The target is the transcriptional regulator AbiEi, the antitoxin of a type IV toxin-antitoxin system, from the FCB group.

Target sequence, possibly a single domain of the protein: MLDEAREGNMVCIRRGVYAKADQLADAMIDLNLVVPSGILCYFSAWNVHELTTSLPQSYHVAVKRGRKIVLPTYPLIELHHITDDLFEIGLEERLVSNYKIRIYDVERCVCDAVKYRNKIGQDVCAEIVKNYLSRPTRDISKLMDYANKLRVLSIIKKYLEIQL

Starting design, a 75-residue minibinder: MPLTREERYEEAKEPFDWYVDYNARLMKILKEKLAAATSDKGKEEYRKKIELQKNGKKEQLKKDAEKFRKILEDQ

Modelled complex:
């Protein structure tokens, strides 16, 4: 049941998981050239970790504050400047379609969602926290350690206590 | 000045202690909800949540033990 009036966008949506993996691998080649040492963050990282169903409209990339980067028209990149002392908290490297990507881990991603909950929406933030807490691989002590460094400890505790 | 080993241990201990207390409070609430449940579906849902929390605590204690071991070895 393909809708020709809803053409290429509908086909891409229906193949989202597969297309997202291929798109990320291709984009990482370009991103490593344009934004060396950048870290996938926010909507891009939340999507890769499957913490939300929202599809990002651009690649969200963290860089150290003060970096000047000339961005191409494609791929579409949204830069986020992070202070040096917070920049590497939760940094991990993953293989996606045989390409290494630099990305914030799930615990950093939860802290970021809580920190920016008013910008992204309370419902989106709550979805991210709930999805994280359902994971057998969750590490609450690690989450609390990151939350302390990122100054969201009291807010993280409140989200955990809502489960009570 | 960099933190001493003892200071790093105490810093790691605070979130661990909070988690132990949080887990105990959550388990108490889940057991109360199971006891109050009136439907078979409700009882089974709370039993599943209790089992997941027990397993989650076991895995978290392993991760924290490794974390404390690394701090003590790091001199």
């Amino acid at each position: 049941m393909l809708d020709e009036a809803r053409e290429g966008n509908m086909v891409c949506i229906r193949r989202g998981v597969y297309a997202k993996a291929d798109q990320l691998a291709d984009a990482m080649i370009d991103l490593n050239l344009v934004v060396p040492s950048g870290i996938l963050c926010y909507f891009s990282a939340w999507n890769v970790h499957e913490l939300t169903t929202s599809l990002p409209q651009s690649y969200h990339v963290a860089v150290k504050r003060g970096r000047k980067i000339v961005l191409p028209t494609y791929p579409l990149i949204e830069l986020h400047h992070i202070t040096d002392d917070l920049f590497e908290i939760g940094l991990e490297e993953r293989l996606v379609s045989n390409y290494k990507i630099r990305i914030y881990d799930v615990e950093r991603c939860v802290c970021d969602a809580v920190k920016y909950r008013n910008k992204i929406g309370q419902d989106v933030c709550a979805e991210i926290v709930k999805n994280y807490l359902s994971r057998p691989t969750r590490d609450i002590s690690k989450l609390m350690d990151y939350a302390n460094k990122l100054r969201v400890l009291s807010i993280i505790k409140k989200y955990l206590e809502i489960q009570l | 000045m960099p933190l001493t080993r003892e200071e790093r241990y105490e810093e790691a201990k605070e979130p661990f202690d909070w988690y132990v207390d949080y887990n105990a409070r959550l388990m108490k609430i889940l057991k109360e909800k199971l006891a109050a449940a009136t439907s078979d579906k409700g009882k089974e849902e709370y039993r599943k949540k209790i089992e997941l929390q027990k397993n989650g605590k076991k895995e978290q204690l392993k991760k924290d033990a490794e974390k404390f071991r690394k701090i003590l070895e790091d001199q």

All structures and outcomes described here are computed predictions, and none has been tested by experiment.

## Variant 1: I29L

The starting design is our first reference, and its I29, on helix 1, rests against target L164. Bearing the I29L substitution, the binder is predicted to bind with about the same strength. Leucine keeps the L164 contact, and binder Y22 picks up one with target E161. The site seems to accept either branching pattern in an aliphatic side chain of this size. The reference keeps isoleucine.

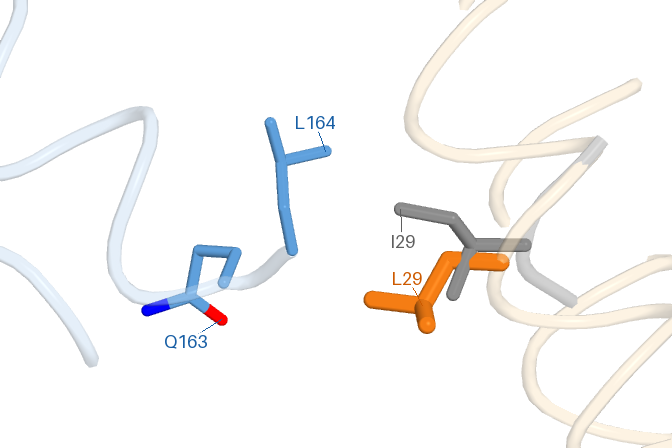
I29L beside target Q163 and L164, with the old side chain in gray, the new one in orange and target residues in blue. The close-ups each come from a single predicted structure, whose polar contacts are dashed; the text goes by what most predictions agree on, which may be fewer bonds.

## Variant 2: Q53F

Binder Q53, on helix 2, only grazes target R138. With Q53F, predicted binding is essentially unaffected. The ring does settle against R138, but covering a flexible, charged side chain probably earns little, and the mutation is not kept.

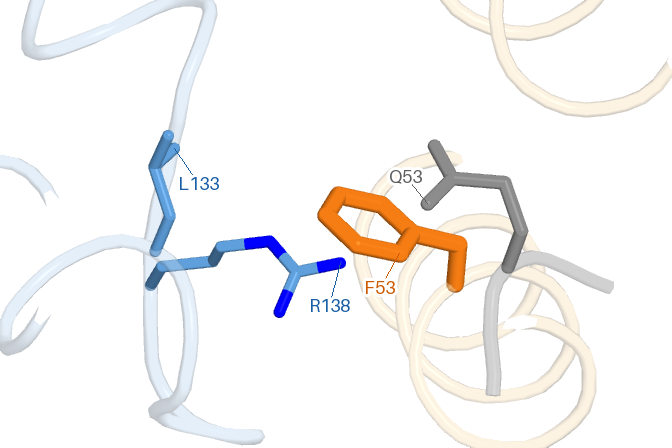
Q53F with target L133 and R138.

## Variant 3: D64E

Binder D64, on helix 2, hydrogen bonds to target S141 while lying near the like charge of target D139. In this model, D64E appears to leave the binder worse at binding the target. The complex has no reliable placement, so there are no new contacts to read. The extra methylene may bring the carboxylate closer to D139, and we keep aspartate.

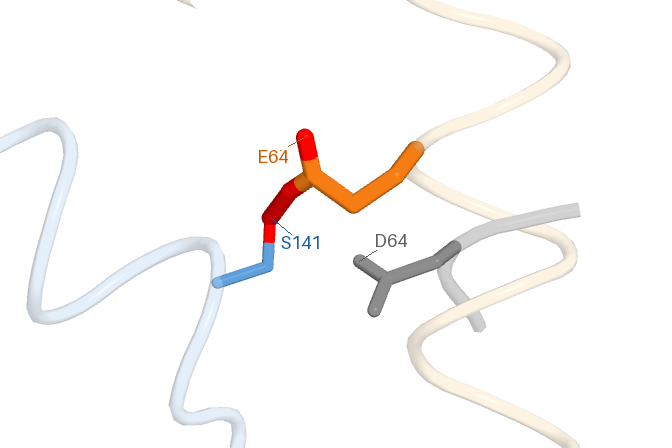
D64E with target S141.

## Variant 4: L26M

L26, on binder helix 1, is another of the residues around target L164. The computed outcome of L26M is no real change in binding. Methionine holds that contact and binder L30 joins it, while binder Y22 loses L164 and binder W18 loses target E161. These exchanges plausibly cancel, and the reference stands.

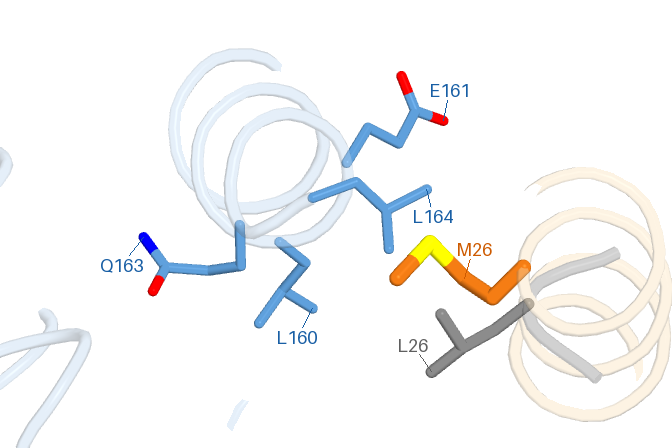
L26M with target L160, E161, Q163 and L164.

## Variant 5: Y22F

Binder Y22, on helix 1, lies against target L160 and L164 and hydrogen bonds to the L160 backbone. For Y22F, the direction of predicted binding is downward. No dependable pose emerges. Since phenylalanine lacks only the hydroxyl, the likely lesson is that this group helps fix the ring against the target. Tyrosine stays.

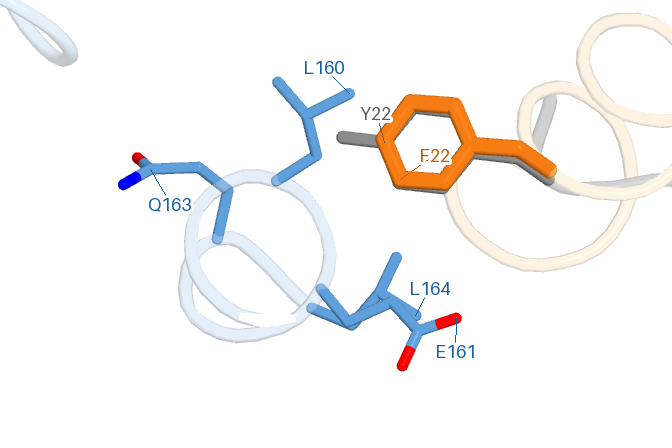
Y22F with target L160, E161, Q163 and L164.

## Variant 6: I29Y

Back at binder I29, an aromatic ring replaces the aliphatic contact with target L164. Carrying I29Y, the binder is expected to bind less strongly, and its position on the target becomes uncertain. Given that leucine is tolerated, tyrosine may be too bulky or too polar for this spot. It is dropped.

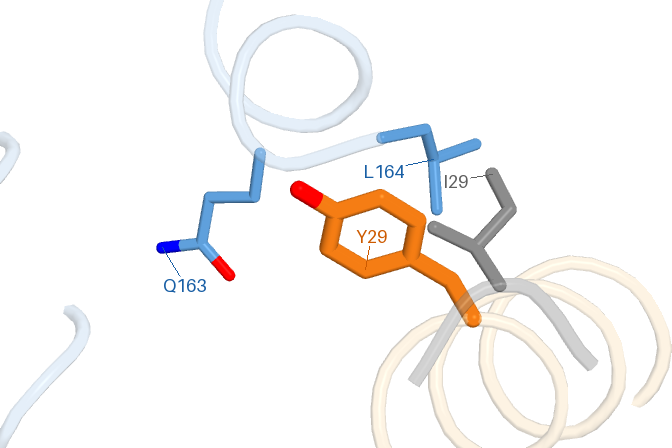
I29Y with target Q163 and L164.

## Variant 7: D64A

Alanine at binder position 64 removes both the hydrogen bond to target S141 and the negative charge near target D139. As for modelled binding, D64A leaves it about where it was. Alanine makes no lasting contact and the pose shifts: binder Q60 trades its contacts with target I140 for one with S141, and binder K63 loses its bond to the backbone of target T137. Relief of repulsion may offset the lost bonds. The reference is unchanged.

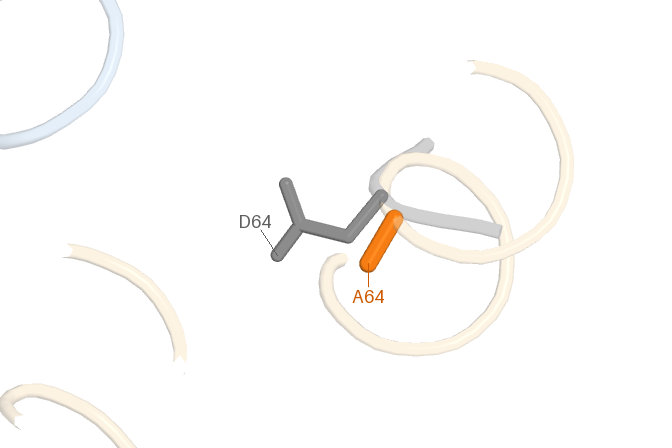
D64A, with the old binder laid onto the new pose and no target residue close enough to draw.

## Variant 8: F16N

Binder F16, on helix 1, just brushes target S141. In the model, F16N leaves the binder no better or worse at binding. Asparagine has no persistent partner, though binder Q60 and K67 gain contacts with S141, and binder K63 swaps its backbone bonds to target T137 and R138 for a salt bridge with target D139. The ring seems dispensable, but the mutation is not adopted.

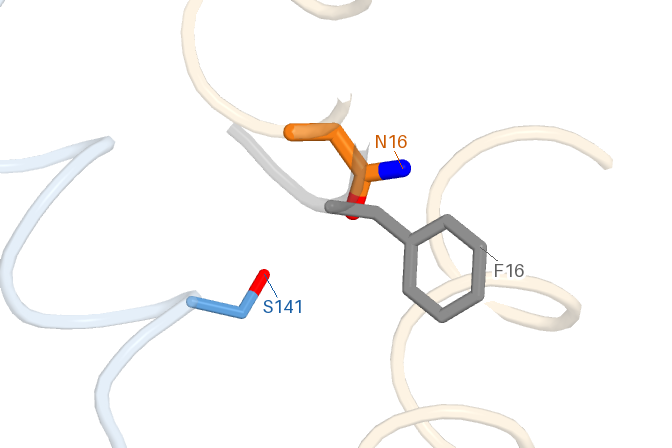
F16N with target S141.

## Variant 9: R25V

Binder R25, on helix 1, forms a salt bridge with target E161 and leans on target L164. The predicted outcome of R25V is a large loss of binding, with no trustworthy arrangement of the two chains. Valine has neither the charge nor the reach to pair with E161, and it is also a poorer helix former. The lost salt bridge is the likeliest cause, and arginine stays.

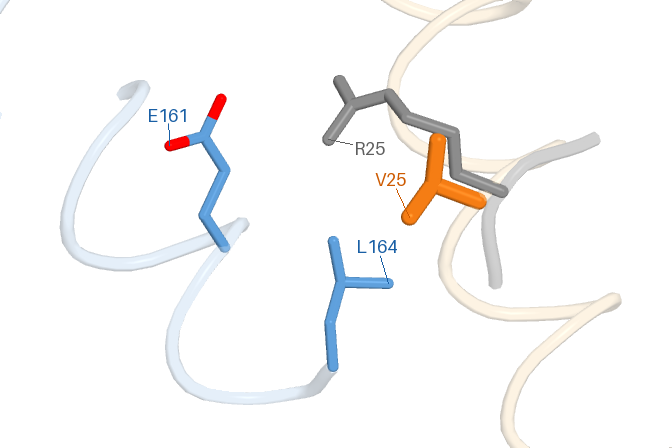
R25V laid onto the earlier design's pose, with target E161 and L164.

## Variant 10: W18D

Binder W18, on helix 1, spreads across target M144, K157, L160 and E161. With W18D, predicted binding moves sharply upward, and this variant becomes the reference.

The aspartate itself only skims target M144 and L153, but the binder shifts. Its Y22 leaves target L164 and takes up M144 and K157, two former partners of the tryptophan. Binder P15 moves from M144 to target D145, and binder K63 loses its backbone bond to target T137. Perhaps the indole, for all its contacts, was keeping helix 1 from a better seat. The negative charge might also suit nearby K157, although no salt bridge appears, and this one mutation cannot separate size from charge.

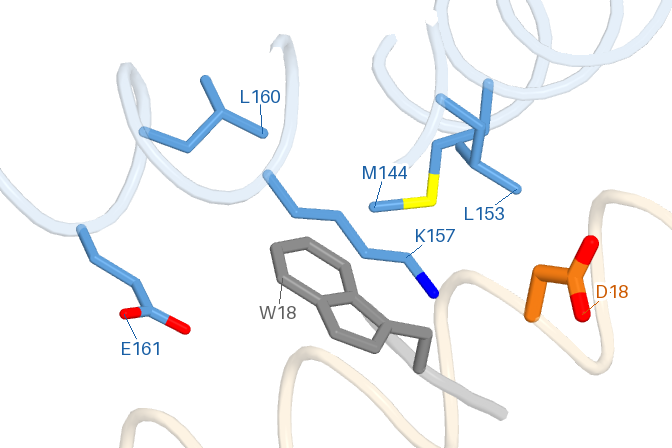
W18D with target M144, L153, K157, L160 and E161.

## Variant 11: Q60G

In the new reference, Q60 on helix 2 lies against target D139 and I140 and hydrogen bonds to D139, S141 and the I140 backbone. Bearing Q60G, the binder is predicted to bind far less strongly, so glycine is rejected.

Glycine holds none of those contacts, and the pose moves. Binder Y19 reaches target M144, binder L26 turns from target E161 to L160, and binder Y22 leaves L160 and bonds to the E161 side chain instead of its backbone. Removing the side chain probably leaves this patch unsupported, and glycine may also loosen the helix.

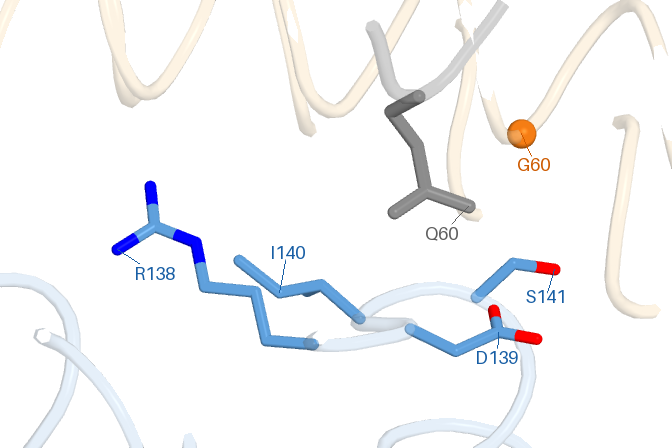
Q60G with target R138, D139, I140 and S141.

## Variant 12: K49R

Binder K49 reaches from helix 2 to lie against target L164. When it comes to K49R, predicted binding suffers. Arginine preserves the charge but makes only a glancing contact with L164. This suggests that lysine's slim aliphatic stem fits the leucine in a way the broader arginine cannot match. Lysine is retained.

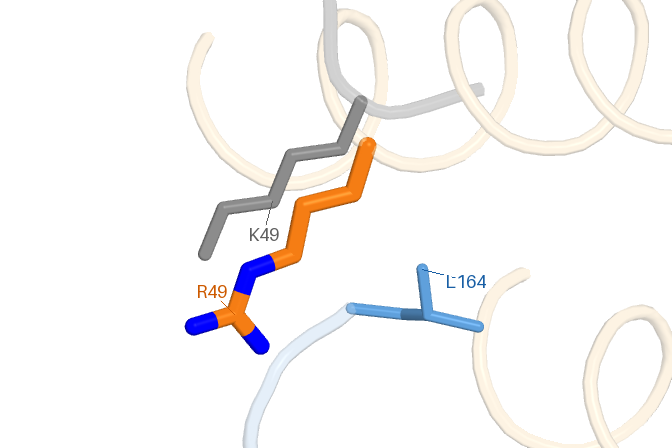
K49R with target L164.

## Variant 13: Q60T

Threonine now replaces binder Q60, with its hydrogen bonds to target D139, I140 and S141. In this model, Q60T appears to make the binder better at binding, and the reference becomes W18D/Q60T.

Threonine touches D139 and S141 only lightly. As the pose shifts, binder Y19 gains target M144, binder I29 gains target E161, and binder P15 loses target D145. Binder Y22 leaves target L160 and moves its hydrogen bond from the E161 backbone to the side chain. The same tyrosine changes accompany Q60G, so they cannot alone explain the gain. A compact side chain may allow this seating while filling space that glycine leaves empty.

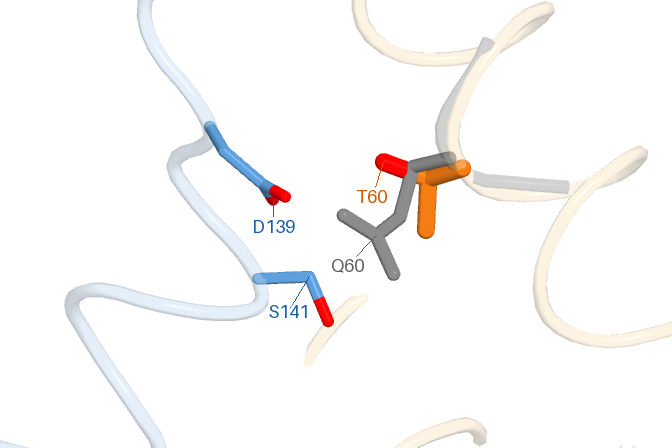
Q60T with target D139 and S141, the old binder laid onto the new pose.

## Variant 14: Y46M

Binder Y46, on helix 2, has only marginal contact with target L164. The modelled result of Y46M is no real change in binding. Methionine makes no consistent contact with the target, which suggests that the ring was contributing little. The reference keeps tyrosine.

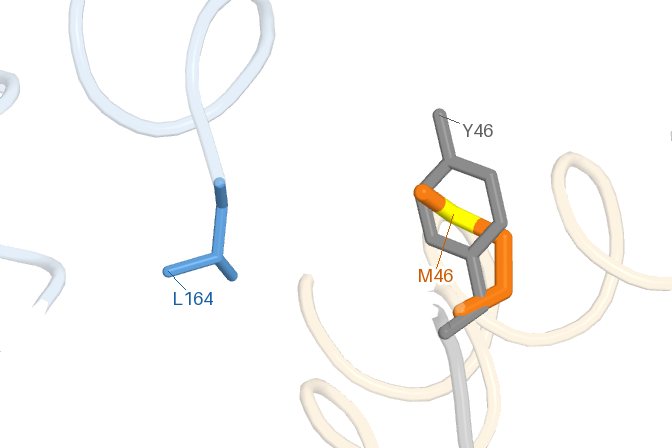
Y46M with target L164.

## Variant 15: T60S

T60S removes a methyl group from the binder threonine that lightly touches target D139 and S141. Here the prediction for binding points downward. Serine makes the same faint contacts, while binder P15 and L26 gain target D145 and L160 respectively, so the contacts do not explain the loss. Together with glycine, it hints that this position needs some minimum bulk. Threonine stays.

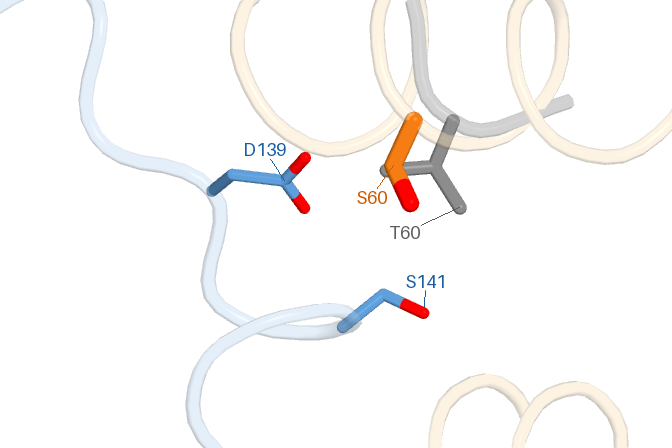
T60S with target D139 and S141.

## Variant 16: L52M

Binder L52, on helix 2, sits against the target loop at P136 and R138. With the L52M substitution, the binder is expected to bind about as strongly as before. Methionine keeps both partners and adds target R135, while binder L26 gains target L160 and binder K33 bonds to the backbone of target E161. The cost of ordering a more flexible side chain may absorb any benefit, and leucine remains.

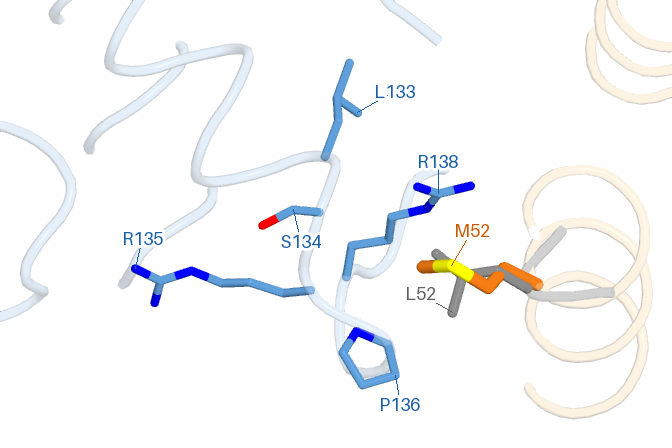
L52M with target L133, S134, R135, P136 and R138.

## Variant 17: I29R

Binder I29 now contacts both E161 and L164 of the target. In the case of I29R, computed binding weakens. The binder adopts a different pose, in which the arginine forms salt bridges with target D26 and D30, bonds to the D26 backbone and lies against the target's own I29. These contacts belong to another patch altogether. As with tyrosine, a large polar side chain seems ill suited beside L164, and the mutation is discarded.

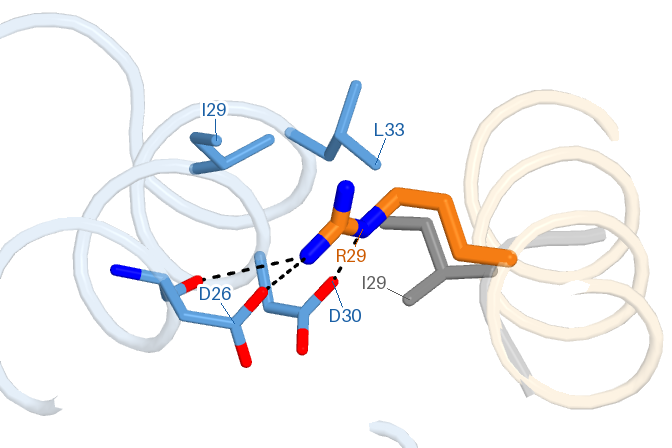
Binder I29R with target D26, I29, D30 and L33, the old binder laid onto the new pose.

## Variant 18: Y46W

This mutation enlarges the ring of binder Y46, which just reaches target L164. In the model, Y46W appears neither to help nor to harm binding. Tryptophan also only grazes L164. With methionine equally neutral, the position looks peripheral to the interface, and the reference holds.

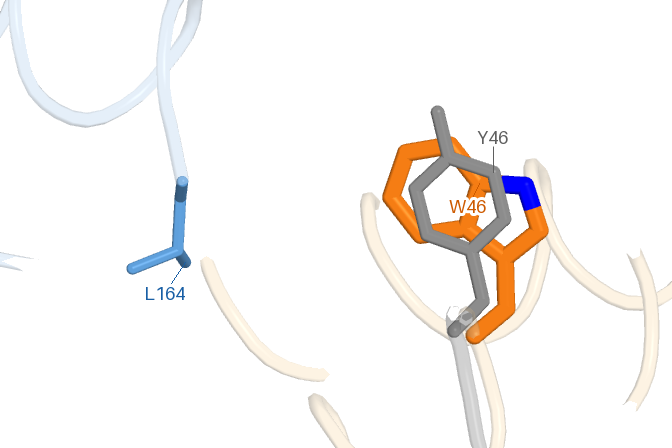
Y46W with target L164.

## Variant 19: P15H

Binder P15, on helix 1, has no stable target contact in the current reference. The predicted outcome of P15H is a gain in binding, and the mutation is kept. Histidine makes light contact with target D145 and N148, a polar pair that should suit an imidazole. Such faint contacts may not be the whole explanation: replacing proline also restores a backbone NH and could steady the helix.

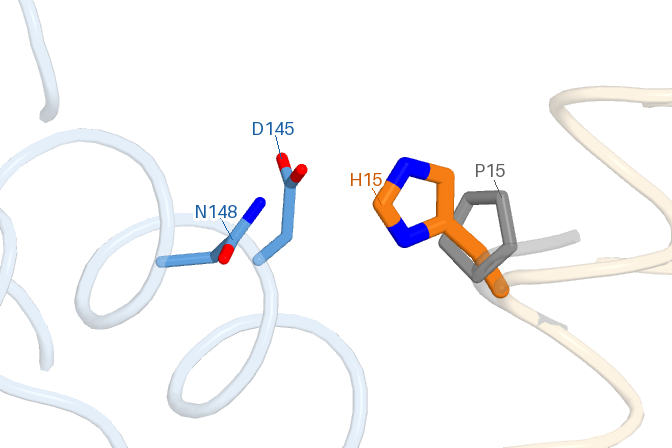
P15H with target D145 and N148.

## The final design and what the target favors

The best design overall is P15H/W18D/Q60T. It is predicted to bind far better than the starting design, and its interface is modelled with confidence.

Final sequence: MPLTREERYEEAKEHFDDYVDYNARLMKILKEKLAAATSDKGKEEYRKKIELQKNGKKETLKKDAEKFRKILEDQ

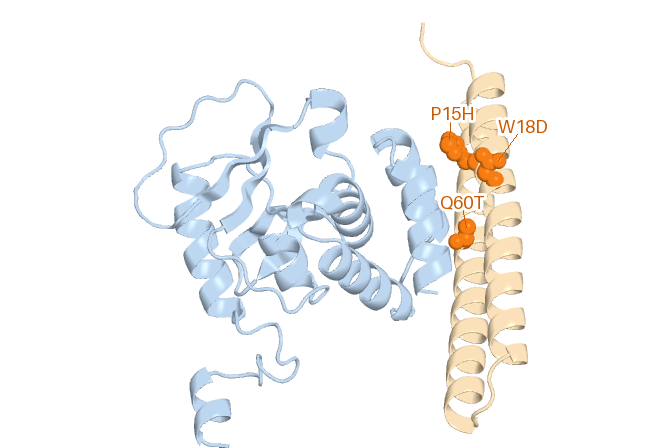
The whole final complex, with the target in pale blue, the binder in pale orange and the side chains of P15H/W18D/Q60T as orange spheres.

The predictions favor a binder that grips the target's C-terminal end at E161 and L164. Binder position 25 wants a long, positive side chain to pair with E161. Position 22 wants tyrosine, hydroxyl included, which in the final model lies against target M144, K157 and E161 and hydrogen bonds to E161 and the K157 backbone. Target L164 is surrounded by binder L26, I29, L30 and K49, with binder K33 bonding to its backbone. Medium-sized aliphatic residues suit positions 26 and 29, and lysine is preferred to arginine at 49.

Along the target's stretch from P136 to M144, binder Y19 covers I140, S141 and M144, binder L52 and Q53 meet R138, and binder K63 pairs with D139, though positions 19 and 63 were never varied. Here the models favor a compact threonine at binder position 60, against target S141. On helix 1 they prefer aspartate to tryptophan at 18 and histidine to proline at 15.

In the binder, the predictions argue against valine at 25, phenylalanine at 22, tyrosine or arginine at 29, glycine or serine at 60, and glutamate at 64. The mutations tried at 16, 46, 52 and 53 make little difference, even when they add contacts. What the models seem to reward is side chains that let the helices seat well while preserving the polar anchors at Y22 and R25.